# Side chains at a minibinder interface with soluble guanylate cyclase 89Db

The starting design was a 70-residue minibinder that set three helices and a C-terminal tail against its target, arthropod soluble guanylate cyclase 89Db.

Target sequence: MYGMLLESIQHFVQEEYGEEVWSQVLEESGFKNAVFTTHKVYPDILIPKLALACSKFSNSEAKVDDFLRFFGRCFVMFFTHYGYDTLIRASGRYFRDFLNGIDNLHHQIRFSYPKMQSPSFYVESEDIGGARLHYRSKRTGFGYYVIGQLIQIAQQFYGLDLKVTMLTSAENNDDLSESHLIYDLR

Starting binder: QKYLTFNEILSRFVEAMNEADDDDNEAKEEAVLFAMRSFLELLKSDDPSERYKASIGRLYLISFFEDPFN

Structure prediction before any mutation:
Amino acid sequence: MYGMLLESIQHFVQEEYGEEVWSQVLEESGFKNAVFTTHKVYPDILIPKLALACSKFSNSEAKVDDFLRFFGRCFVMFFTHYGYDTLIRASGRYFRDFLNGIDNLHHQIRFSYPKMQSPSFYVESEDIGGARLHYRSKRTGFGYYVIGQLIQIAQQFYGLDLKVTMLTSAENNDDLSESHLIYDLR
Amino acid sequence: QKYLTFNEILSRFVEAMNEADDDDNEAKEEAVLFAMRSFLELLKSDDPSERYKASIGRLYLISFFEDPFN
Repeated sequence: MYGMLLESIQHFVQEEYGEEVWSQVLEESGFKNAVFTTHKVYPDILIPKLALACSKFSNSEAKVDDFLRFFGRCFVMFFTHYGYDTLIRASGRYFRDFLNGIDNLHHQIRFSYPKMQSPSFYVESEDIGGARLHYRSKRTGFGYYVIGQLIQIAQQFYGLDLKVTMLTSAENNDDLSESHLIYDLR
Repeated sequence: QKYLTFNEILSRFVEAMNEADDDDNEAKEEAVLFAMRSFLELLKSDDPSERYKASIGRLYLISFFEDPFN
């Protein structure tokens, strides 16, 4: 994963819990005194490790899943706070168009670069009350992180109070190389 | 400065990824950095559709592109 994701976690963990907690979290995760570089690539497993460490050292009742959702929200806030993407809402587009845009870009890249590995998003159903979203990825342990991202994107770019419930976890499914998660979006 | 279009950026990104050896992480990282920087510049475009696509492209590469190096 990209170092910018990790910079966002550092920024908001330090702000909320202080530098001492952050130092303990880094040491527990195996990255003592690390300074994450925006454009450097880091192991994907680091996100779940940081969430676990935060659950241990934050001195709160918050669990790993709560920190994963928090990290997902942190990234979106960080990404937009530092002037990267202010214009999605300005196009008059709906949140559904964002989900379709991500999936369309995935397919466009895979047509020309079949080796690419990226998550797929598929909207199974829509009705007046919401939608059902299928998420498939080689990343494991990111289910609640994705929830945090979706909630924050919906709120910040579309003015929606999105409620996301994980209906089925397929992380223990028959396909050992891939996670399949189903979300109910309201 | 001139702005590459979304499709030109994507085409060059895909070409660079295809040209990189499977274990050449430095070349793949350079391709990702090129795409990220190019989409950031595209946010300055007068074309609202291109700006929207640039935003999607950046979020995709940062958040949803799985590790191209492993």

Binder helix 1 lay along target L105, I109 and Y113, while helix 2 reached target Y2, H39 and Y84. Helix 3 faced a largely hydrophobic surface around target F75, F98 and I102, and the tail ran past target M116 and R139. All structures and binding effects here were computed, and none was tested experimentally.

## Trial 1: E29F, V32A and S63L

Together, E29F, V32A and S63L probably improved binding. In helix 3, L63 traded serine's contacts with target F75 and R139 for F98, I102, Q149 and I153. In helix 2, F29 engaged target Y2, M4, T38 and H39, where glutamate had only grazed H39, and A32 let go of target Y2. Added hydrophobic burial was a plausible cause, although the binder also shifted position. This variant became the working design.

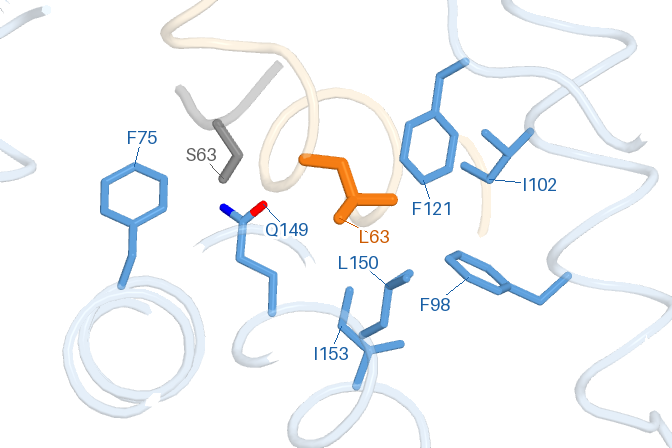
S63L, with the old side chain gray and the new one orange, near target F98, I102, Q149 and I153 in blue. The close-ups each come from a single predicted structure, whose polar contacts are dashed; a bond that most other predictions lack is treated as absent in the text.

## Trial 2: I56T

Under I56T, the predicted interface became weaker. This helix 3 isoleucine had rested against target F98 and G101, but threonine kept only G101. A smaller, more polar side chain presumably suited the aromatic ring less well, and I56 stayed.

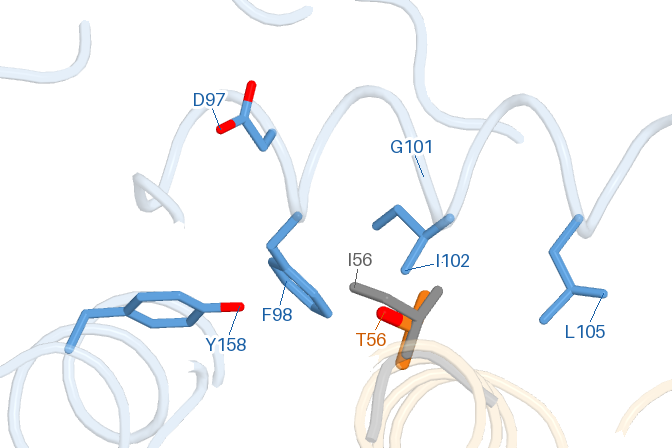
I56T beside target F98 and G101.

## Trial 3: Y60L

Binding was modeled for Y60L, which hurt it greatly. From helix 3, tyrosine had touched target I102, L105 and I109 and hydrogen-bonded to H106. Leucine reached only I102 and L105, suggesting that hydrophobicity alone could not replace the ring and its hydroxyl. Y60 was retained.

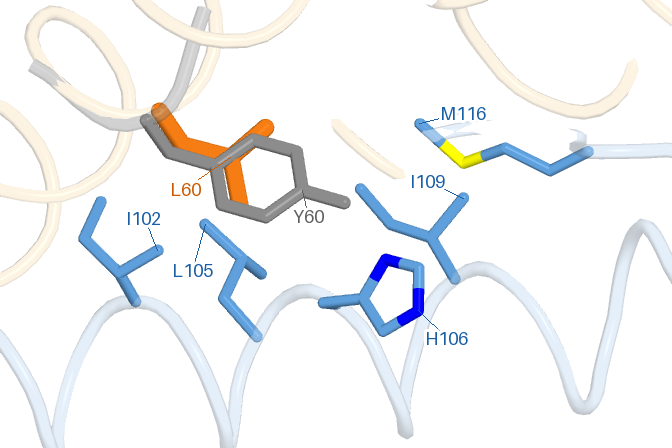
Y60L among target I102, L105, H106 and I109.

## Trial 4: P68F

Bearing P68F, the binder was predicted to bind more strongly. The tail proline had touched only target M116, whereas phenylalanine also reached I109 and Y113. Wider nonpolar coverage or release of proline's backbone constraint may have helped. The mutation was carried forward.

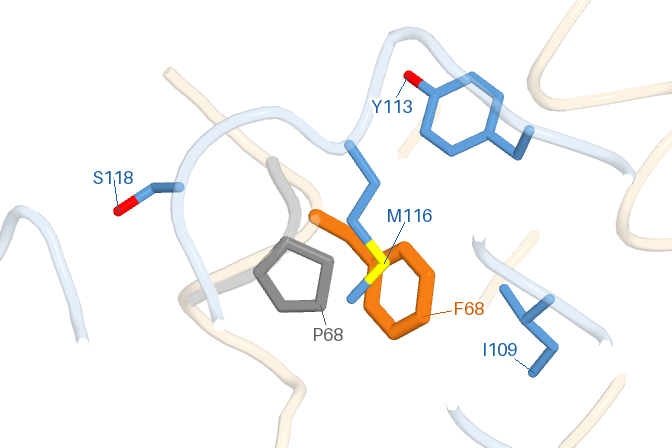
P68F near target I109, Y113 and M116.

## Trial 5: I56S

With I56S, the modeled complex seemed far more loosely bound. Serine lost target G101 and scarcely reached F98, while binder Y52 lost its hydrogen bond to the target D97 backbone. As with threonine, the penalty pointed to a need for nonpolar bulk, so isoleucine remained.

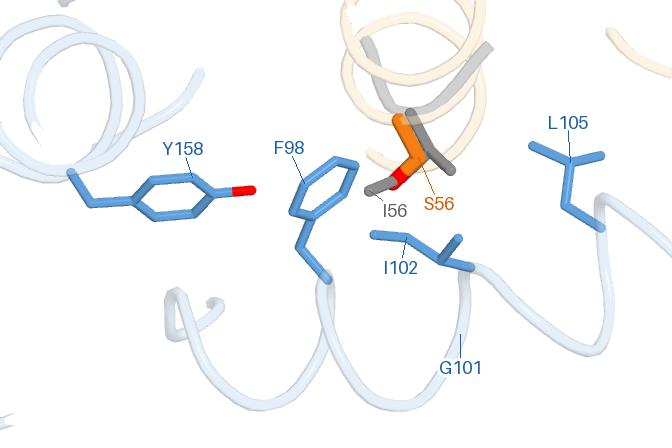
I56S beside target F98, G101 and I102.

## Trial 6: Y60G

Y60G probably impaired binding and was dropped. Removing the side chain erased contact with target H106 and I109 and left only a faint touch on I102 and L105. The penalty was milder than leucine's had been in an earlier working design, so size alone did not explain this position.

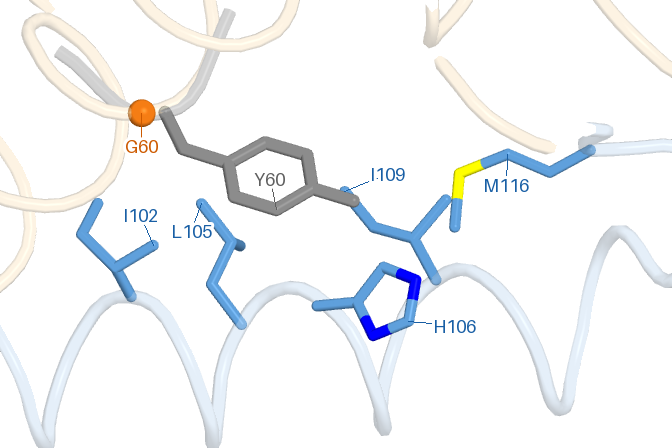
Y60G facing target I102, L105 and H106.

## Trial 7: F68L

Under F68L, the predicted interface became neither stronger nor weaker. Leucine kept target M116 but lost I109 and Y113, while binder F65 and F69 gained contacts with target M1, Y2 and V41. Either these compensated or the ring mattered less than replacing proline. The working design kept F68.

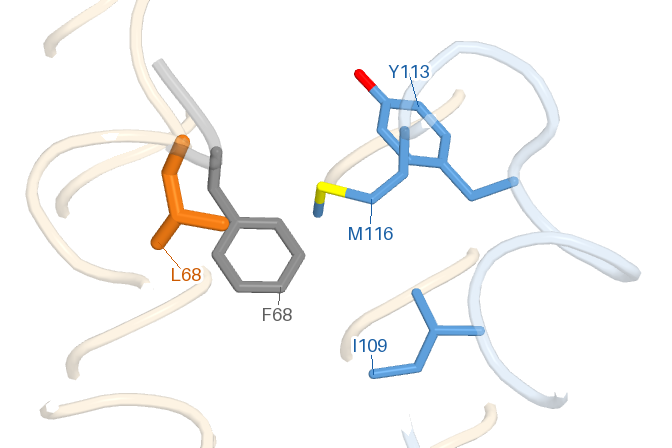
F68L near target I109, Y113 and M116.

## Trial 8: E26N and E66D

Binding was computed for E26N with E66D, which together hurt it. In helix 2, N26 hydrogen-bonded to target H39, which glutamate had simply touched. In the tail, D66 kept the salt bridge to target R139 but lost a backbone hydrogen bond to it, along with packing against target Y2. It also lay near target D44, where like charges may have repelled. Neither mutation was kept.

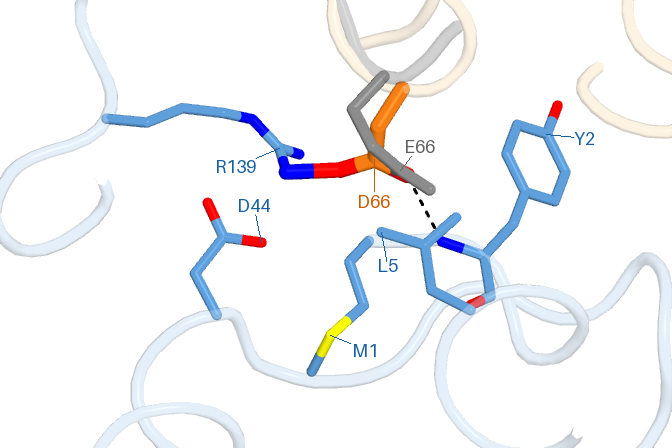
E66D among target Y2, D44 and R139.

## Trial 9: R58Y and D67F

Bearing R58Y and D67F, the binder was expected to hold the target more strongly. In helix 3, Y58 preserved arginine's hydrogen bond to the target F79 backbone and added packing against F79 and L87. In the tail, F67 gave up a hydrogen bond to target S137, stayed on P119 and gained R139. Either ring could have helped by covering more surface, and both joined the working design.

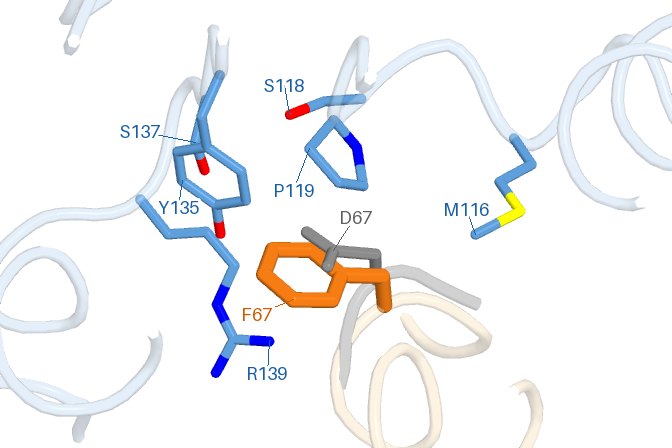
D67F near target P119, S137 and R139.

## Trial 10: L63S

With L63S, the modeled complex seemed more loosely bound. Leucine had nestled against target I102, Q149 and I153, whereas serine only brushed F98, Q149 and I153. This reversal isolated one mutation from trial 1 and supported a role for leucine in filling a mostly nonpolar pocket. L63 stayed.

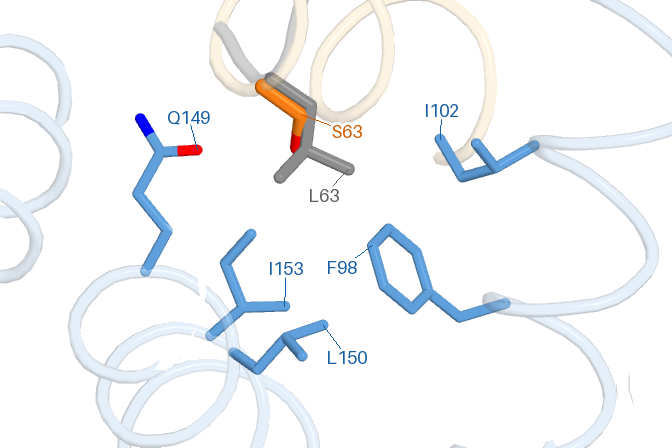
L63S facing target I102, Q149 and I153.

## Trial 11: Y52S and Y60E

Y52S with Y60E probably impaired binding. In helix 3, S52 nearly lost tyrosine's contact with target S91. E60 left target H106 and I109 for F98 and G101 and hydrogen-bonded to the I102 backbone. A charge in these nonpolar surroundings may have been costly, but the two effects were not separated. Both mutations were discarded.

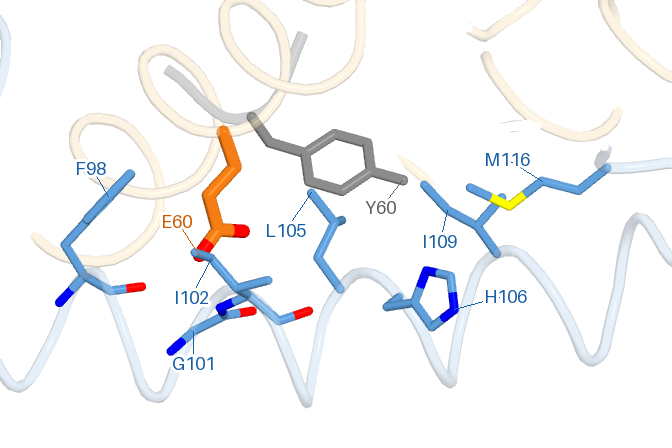
Y60E among target F98, G101, I102 and H106.

## Trial 12: V14H and F69W

Under V14H and F69W, the predicted interface weakened. In helix 1, H14 met target I109 in place of S112, and neighboring binder residues L10 and N18 lost contacts. In the tail, W69 kept target Y2 but lost M1, V41 and R139. Either larger side chain may have fitted poorly, and neither was adopted.

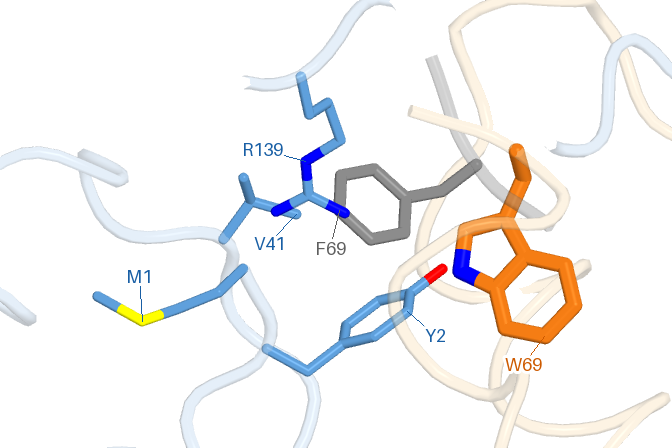
F69W near target M1, Y2, V41 and R139.

## Trial 13: Y60F and I62L

Binding was modeled for Y60F with I62L, and the pair hurt it. F60 preserved tyrosine's packing but could not hydrogen-bond to target H106. Nearby in helix 3, L62 held target F75 and F79 but lost V76. The missing hydroxyl, the altered branching or both could have been responsible, and the working design was unchanged.

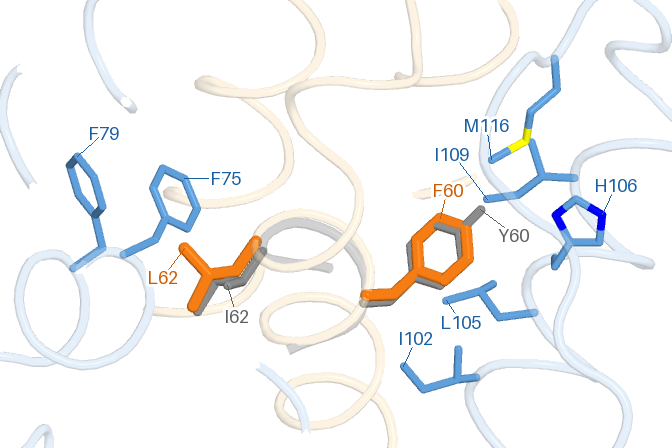
Y60F and I62L with target F75, F79, I102 and H106.

## Trial 14: D22N and F29M

Bearing D22N and F29M, the binder had about the same predicted affinity. In the loop after helix 1, neutral N22 lost the salt bridge to target K115. M29 still touched target Y2 and M4 but lost T38, H39 and a backbone hydrogen bond to Y2. These interactions were perhaps dispensable, or offset by a salt bridge gained between binder E66 and target R139. The pair was not carried forward.

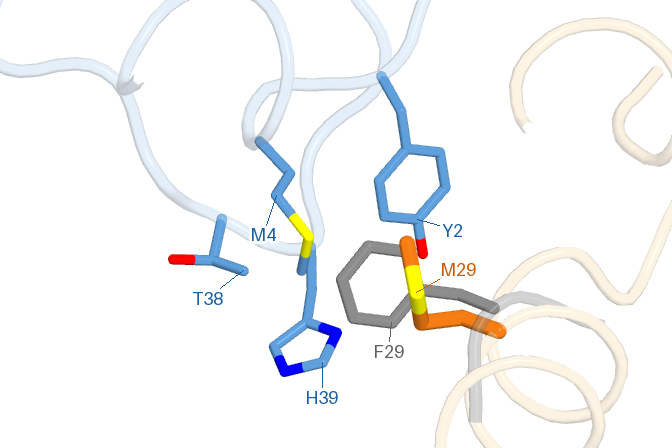
F29M beside target Y2, M4, T38 and H39.

## Trial 15: D22L, Y60Q and L63F

With D22L, Y60Q and L63F, the modeled complex seemed much more loosely bound. L22 lost the salt bridge to target K115, and Q60 left target H106 and I109, hydrogen-bonding to the G101 backbone instead. F63 added target F121, V146 and L150 to leucine's contacts. Losing tyrosine was a plausible cause given earlier trials, though no mutation was isolated here. All three were rejected.

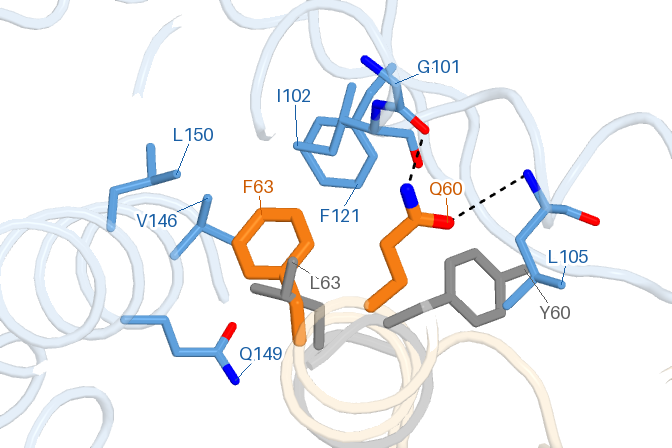
L63F and Y60Q among target G101, I102, F121 and L150.

## The final design

The best design came from trial 9 and carried E29F, V32A, R58Y, S63L, D67F and P68F. It was predicted to bind far better than the start, with a confidently modeled interface.

Final binder: QKYLTFNEILSRFVEAMNEADDDDNEAKFEAALFAMRSFLELLKSDDPSERYKASIGYLYLILFFEFFFN

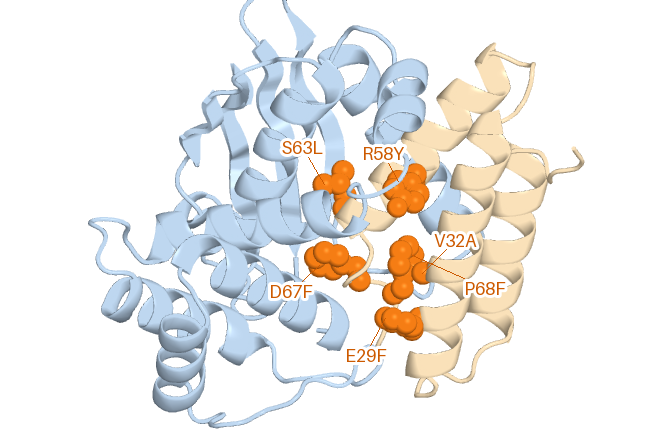
The final complex, with the target pale blue, the binder pale orange and side chains that differ from the start as orange spheres.

## What this target wants from a binder

The predictions favored an interface centered on binder helix 3, with nonpolar bulk at position 56 against target F98 and leucine at 63 between target I102 and I153. At binder position 60 they favored tyrosine, which combined broad packing with a hydrogen bond to target H106. Every variant that replaced it fared worse.

Around that core, binder Y58 and F67 were favored as a pair, and position 68 accepted phenylalanine or leucine against target M116. Binder positions 22 and 29 appeared more tolerant, while paired trials gave tentative support to keeping I62, E66 and F69. The predictions argued against small polar side chains at 56 and 63 and, less certainly, against extra bulk at 14 or 69 or an acidic side chain close to target D44.